An arginine on one of the target's helices is the landmark of this site. It stands beside a hydrophobic patch, with a proline-rich stretch of strand and loop nearby. The target is a LytTR family transcriptional regulator from Bacillota, possibly just one domain of it, and the binder is a three-helix minibinder of 63 residues. All structures and binding changes described here are a computational model's predictions, not experimental observations.

Target sequence: MKLQLLEKKDLVEPEIDIRYSSMTQPLNRIVQYIRQQEYLIQGIFEKKLYQIPLNEVLYFETVDKKTFMYTQHKIFECKKTLSAIEQDLIRSNVVRISKTALLNISCLVCVKPYPNHRLLAELNNEENLIVSRKYIPILRDTIRSGYYE

Starting binder: MPEQTLAEYSAEIHRMMMTGAGSDAELEELLRRFDAAAERIWAREGLDDPETRRALLAAADRR

Residues numbered above 100 belong to the target, and all others to the binder. The arginine, R140, hydrogen-bonds to the binder's backbone at M16 and along the G20–S23 loop, and forms a salt bridge with D24. Helix 1 lays M17 in the hydrophobic patch, while helices 2 and 3 meet the stretch from P113 to H117. Each variant is made from the running best, initially the starting design, and compared with it.

## Variant 1: the face of helix 2

L27N/L31A/F34L makes predicted binding much weaker. Originally L27 grazes I136 and R140, L31 rests on H117, and F34 covers P113 and Y114. The model cannot place the variant reliably, so its contacts are unknown. Shrinking two hydrophobic side chains and making a third polar probably erodes both the binding face and the bundle's own packing.

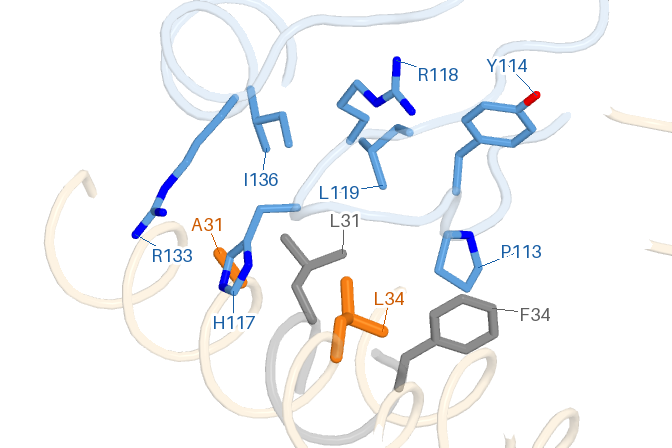
F34L and L31A, overlaid on the earlier pose near P113, Y114 and H117, with old side chains gray, new ones orange and target residues blue. Throughout, dashed lines are the polar contacts of just the one model drawn; some don't hold up in repeat predictions, and the text doesn't count them.

## Variant 2: charges on helix 2

With D24N/E28K/L31I, predicted affinity falls sharply, and no trustworthy pose emerges. D24 had paired with R140, E28 with R133, and both E28 and L31 had touched H117. Neutralizing one acid and reversing the other plausibly spoils the match to this positively charged surface.

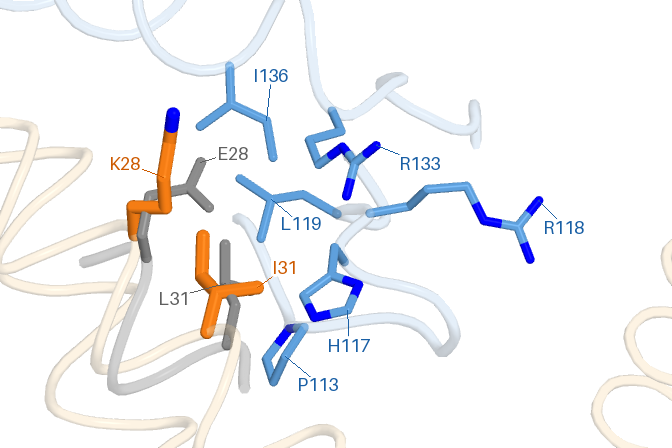
L31I and E28K near the target's H117, L119 and R133.

## Variant 3: positions 18, 28 and 32

M18K/E28P/R32A ranks worse. M18 had nestled against L108 and I143, whereas lysine only skims the area around I143 and R144. Proline gives up the R133 salt bridge and may distort helix 2, while position 32 stays marginal. G20 also loses its bond to R140. New contacts from L31 to L119 and F34 to P115 evidently do not compensate.

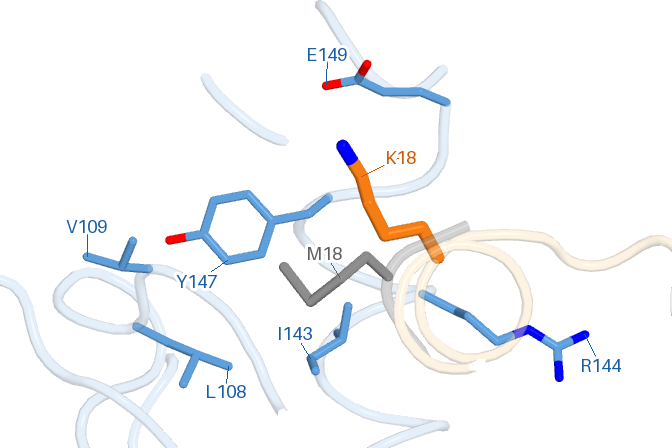
M18K beside L108, I143 and R144.

## Variant 4: one swap per helix

The modelled interface deteriorates with S10A/D35E/A60L. Alanine keeps the P113 contact, and position 60 stays off the target. D35 had hydrogen-bonded to the backbone of both N116 and H117, but glutamate holds only N116, suggesting that it is too long for this loop. S23 also lets go of R140, although D61 reaches K112.

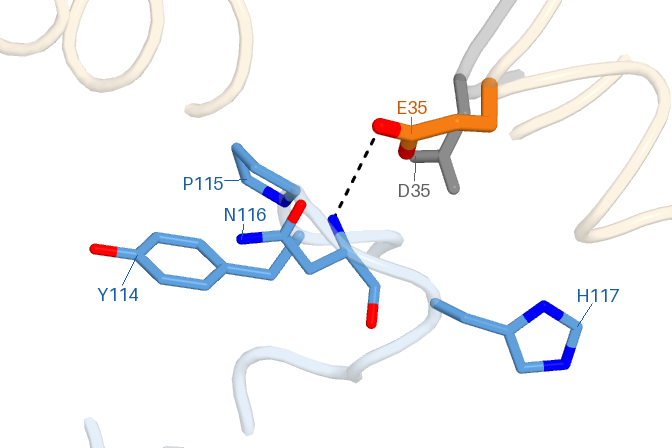
D35E at the loop containing N116 and H117.

## Variant 5: positions 10, 24 and 28

S10A/D24Y/E28L brings a large predicted loss. A10 again touches P113. Tyrosine settles against I136 and P137 and leucine brushes H117 and R133, but both salt bridges disappear, along with the S23 bond to R140. Nonpolar contact seems a poor substitute for charge pairing here.

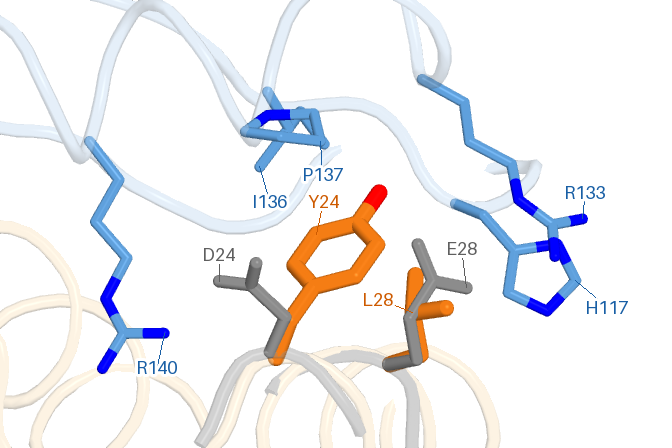
D24Y and E28L among R133, I136, P137 and R140.

## Variant 6: positions 13, 23 and 35

Predicted binding is weaker for I13V/S23Q/D35E. Valine still meets P113, but Q23 loses the backbone bond to R140, and W42 leaves P115. E35 again bonds to N116 alone. The repeated pattern supports the shorter aspartate, though neither variant tests that swap by itself.

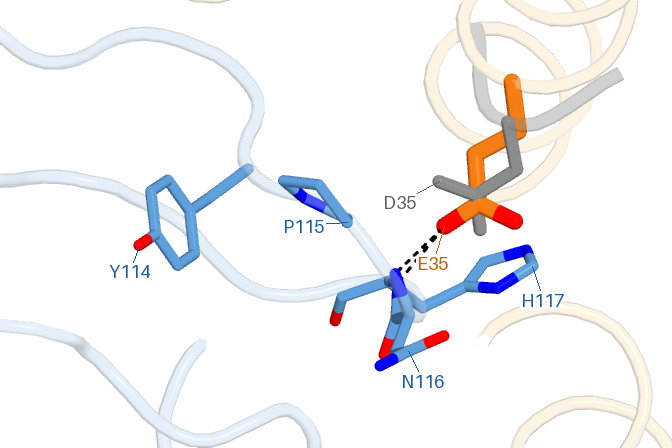
D35E next to P115, N116 and H117.

## Variant 7: the loop and helix 2

G20V/L27V/F34M ranks far worse, leaving the binder's placement uncertain. G20 had offered its backbone to R140, and branched valine may not tolerate the turn that glycine makes. The other swaps shorten L27 and remove the aromatic ring lying over P113 and Y114.

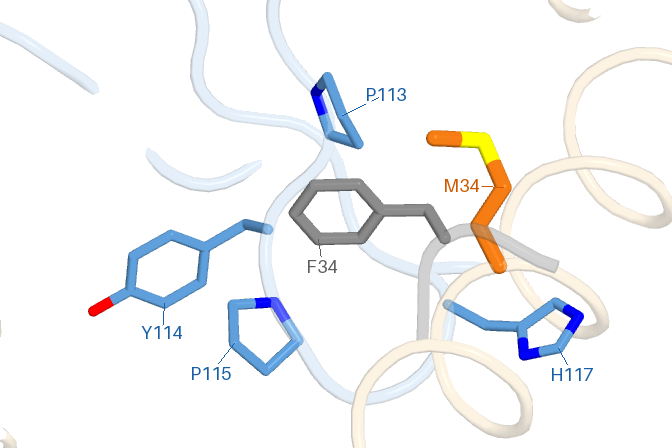
F34M overlaid on the earlier pose, near P113, Y114 and P115.

## Variant 8: positions 20, 24 and 34

For G20I/D24S/F34A, predicted affinity drops steeply, and the model finds no convincing complex. Likely causes include a stiffer loop around R140, the loss of that arginine's acidic partner, and a hollow where F34 met P113. Their shares cannot be separated.

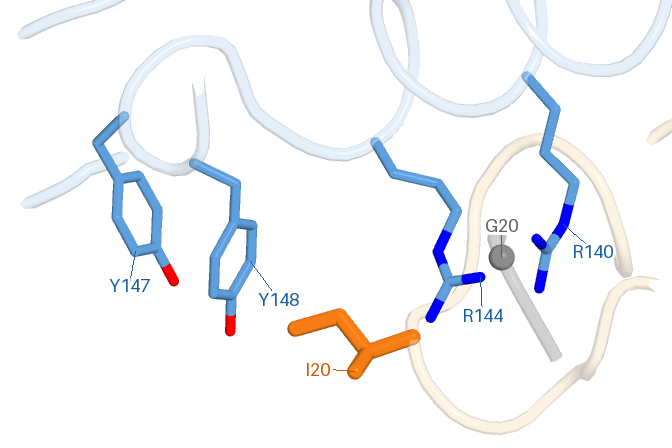
G20I near R140, R144 and Y147.

## Variant 9: positions 17, 24 and 61

M17Q/D24K/D61E gives much weaker predicted binding, without a dependable pose. M17 had sat among V111, L119, I136, L139 and R140. Glutamine is similar in length, but its amide would be costly to bury there. Lysine would put a positive charge beside R140, while the swap at D61, which touched L120, is conservative.

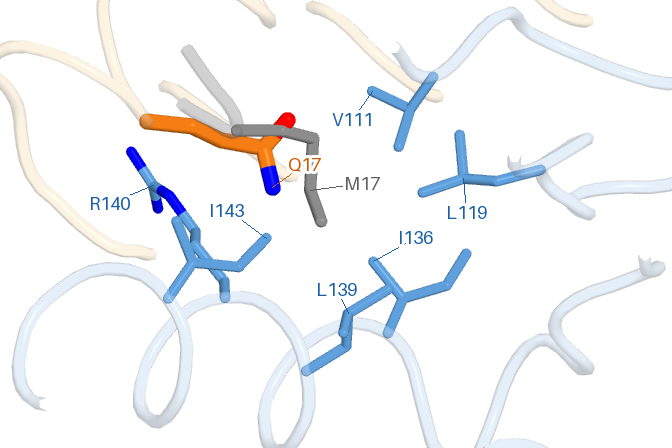
M17Q overlaid on the earlier pose, among V111, L119, I136 and L139.

## Variant 10: positions 18, 31 and 34

Under M18N/L31H/F34M, the modelled interface deteriorates badly, and its geometry is unresolved. The original side chains covered L108 and I143, H117, and P113 and Y114, respectively. More polar residues at 18 and 31, together with the missing ring at 34, presumably cover these surfaces less well.

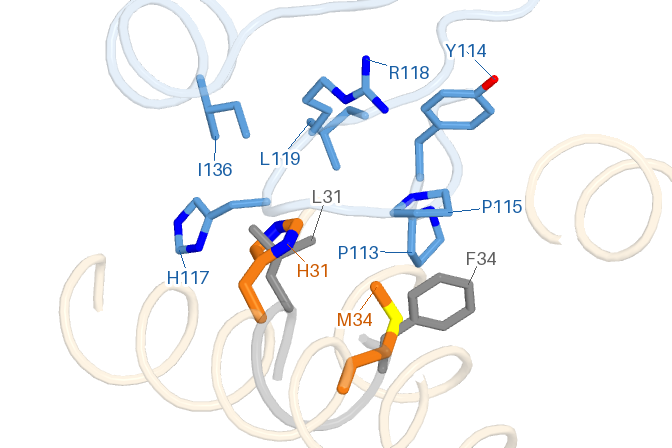
L31H and F34M near P113, Y114 and H117.

## Variant 11: positions 32, 35 and 60

R32H/D35S/A60D produces a large predicted loss. Position 32 only grazes H117 before and after, and position 60 remains away from the target. The clear change is at 35, where serine forms neither backbone hydrogen bond. It probably lacks the reach and charge that let aspartate hold N116 and H117.

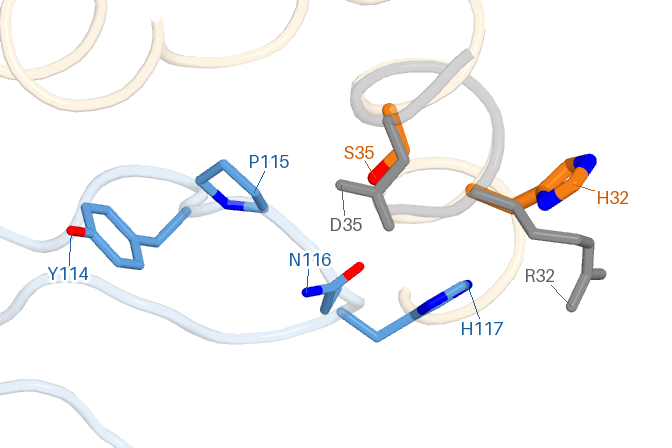
D35S and R32H beside N116 and H117.

## Variant 12: positions 17, 28 and 54

Predicted affinity falls a long way with M17N/E28D/R54Q, and the complex cannot be modelled with confidence. Asparagine is short and polar for the pocket that M17 filled. Aspartate keeps the charge of E28 but may fall short of R133. R54 had no lasting target contact to lose.

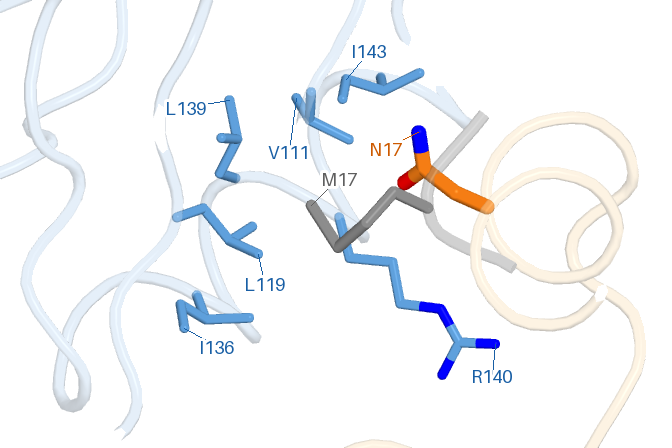
M17N overlaid on the earlier pose, near V111, L119, I136 and R140.

## Variant 13: the methionine pair and position 32

M17I/M18Y/R32N ranks worse. Isoleucine retains V111, L119 and R140 but loses I136 and L139. Tyrosine keeps I143 and trades L108 for C110 and V111, while N32 adds a hydrogen bond to H117. Hydrophobicity alone appears insufficient at 17, where methionine's long, flexible chain reaches more of the pocket.

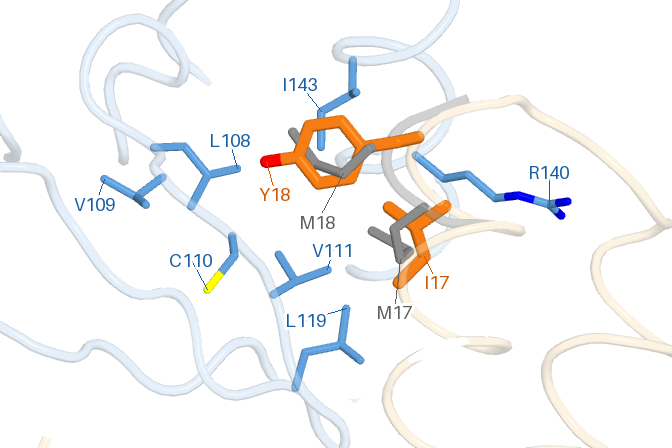
M17I and M18Y near V111, L119, R140 and I143.

## Variant 14: positions 14, 38 and 54

H14N/A38L/R54E makes predicted binding stronger and becomes the running best. Asparagine preserves the hydrogen bond to the V111 backbone and leans on V111 instead of C110. Leucine reaches P115, which alanine did not, and E54 lightly approaches Y114 and R118. Extra nonpolar cover and a charge better suited to R118 may both help, but no swap is isolated.

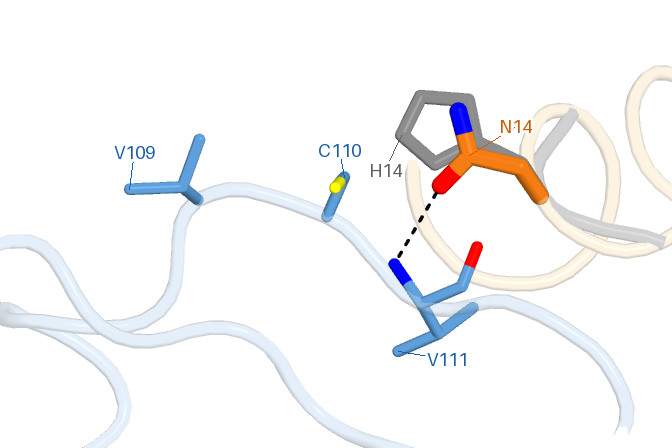
H14N beside V109, C110 and V111.

## Variant 15: positions 19, 41 and 42

T19L/I41T/W42Y leaves predicted affinity about the same, so the running best stays. Positions 19 and 41 remain off the target, and tyrosine loses the tryptophan's contact with P115. G20 releases R140, and D61 shifts from L120 to K112. W42 may be dispensable now that L38 also covers P115.

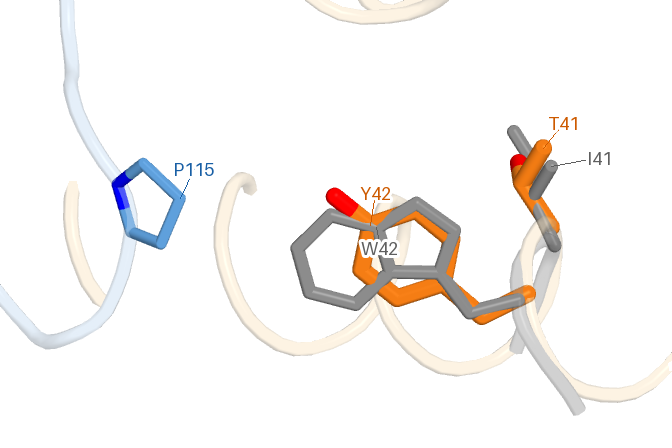
W42Y and I41T with the target's P115.

## Variant 16: positions 13, 24 and 61

I13P/D24K/D61P ranks far worse and yields no reliable pose. I13 had rested on P113, and D61 had touched L120 and bonded through its backbone to N128. Prolines can disrupt both helices, and lysine again replaces the acid that pairs with R140.

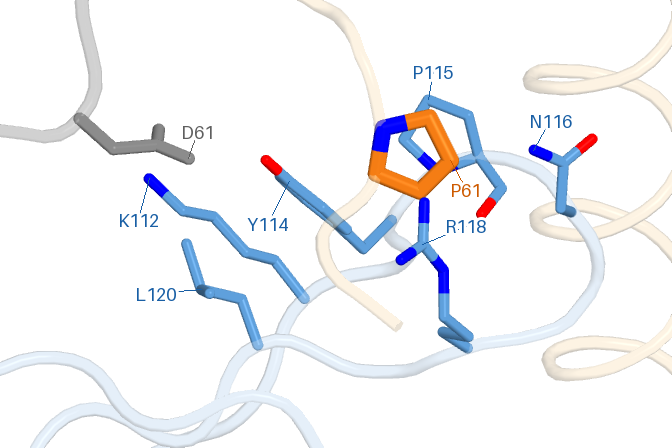
D61P overlaid on the earlier pose, near K112, R118 and L120.

## Variant 17: positions 11, 52 and 60

A11R/T52S/A60I delivers a predicted gain and is carried forward as the running best. None of these positions contacts the target consistently, before or after. Elsewhere, E54 now lies against Y114 and hydrogen-bonds to it, while D61 leaves L120. Helix 3 may have shifted, but the contacts do not reveal how the swaps help.

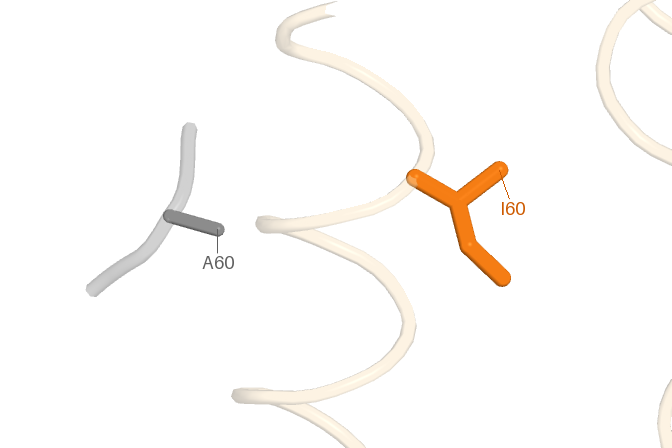
A60I with the old binder overlaid on the new pose, and no target residue close enough to draw.

## Variant 18: positions 10, 24 and 35

With S10K/D24R/D35P, predicted binding is far weaker and the docking is uncertain. S10 had touched P113, and D24 had by now paired with both R140 and R144, which would likely repel an arginine. Proline removes the carboxylate holding the N116–H117 backbone and may kink helix 2.

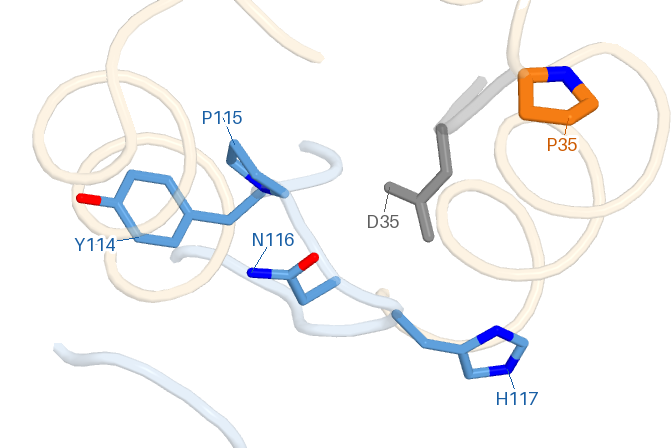
D35P overlaid on the earlier pose, beside N116 and H117.

## Variant 19: positions 13, 18 and 27

The modelled interface deteriorates greatly with I13F/M18K/L27F. F13 spreads from P113 to V111, K112 and L119, and F27 presses against L119, I136 and R140. D24, L31 and F34 also add contacts. However, K18 abandons L108 and C110, S10 leaves P113, and N14 loses V111, hydrogen bond included. The bulky rings may push helix 1 away, and lysine again appears ill suited to 18.

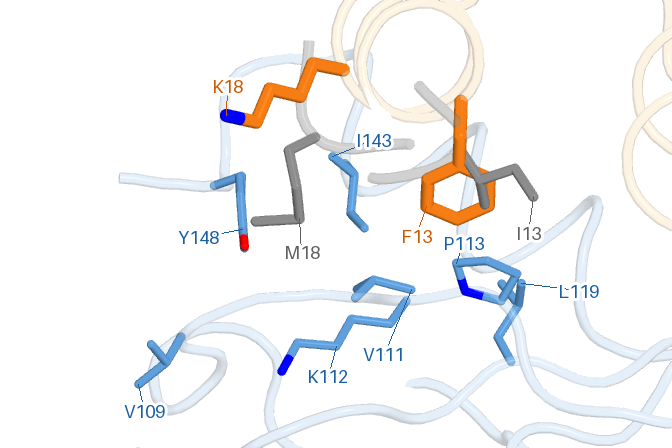
I13F and M18K near V111, P113, L119 and I143.

## What the predictions favor

The best design is variant 17, which combines H14N/A38L/R54E with A11R/T52S/A60I. It ranks far better than the start, and its predicted interface is confident.

Final binder: MPEQTLAEYSREINRMMMTGAGSDAELEELLRRFDAALERIWAREGLDDPESREALLAAIDRR

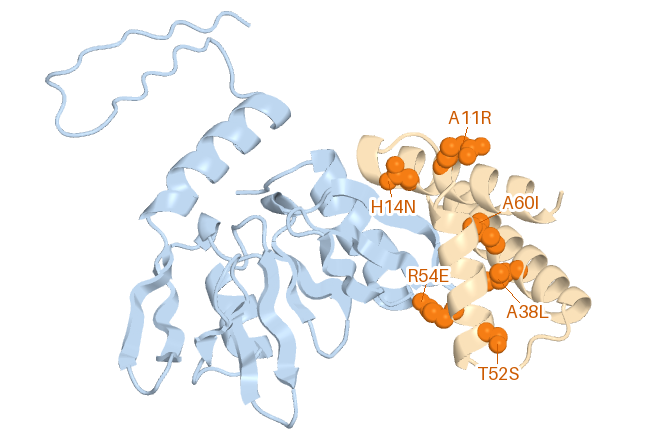
The final complex, with the target pale blue, the binder pale orange and side chains that differ from the start as orange spheres.

Because swaps always came in groups, these preferences are inferences. Around R140, the predictions favor a glycine-rich loop offering backbone hydrogen bonds, with aspartate at 24 for R140 and R144 and glutamate at 28 for R133. The hydrophobic patch suits methionine at 17, flanked by another at 18. Aspartate at 35 fits the N116–H117 backbone, and a hydrogen-bonding side chain at 14, such as asparagine, fits that of V111.

The stretch from P113 to H117 favors nonpolar cover from I13, L31, F34, L38 and L57. At the edge, E54 bonds to Y114 and D61 pairs with K112, while 19, 41 and 42 appear more tolerant.

The predictions disfavor removing or reversing the acids at 24 and 28, changing the reach of D35, and placing polar residues at 17 or 18. They also argue against branched side chains at 20, prolines within helices, giving up the ring at 34, and added bulk that costs existing hydrogen bonds.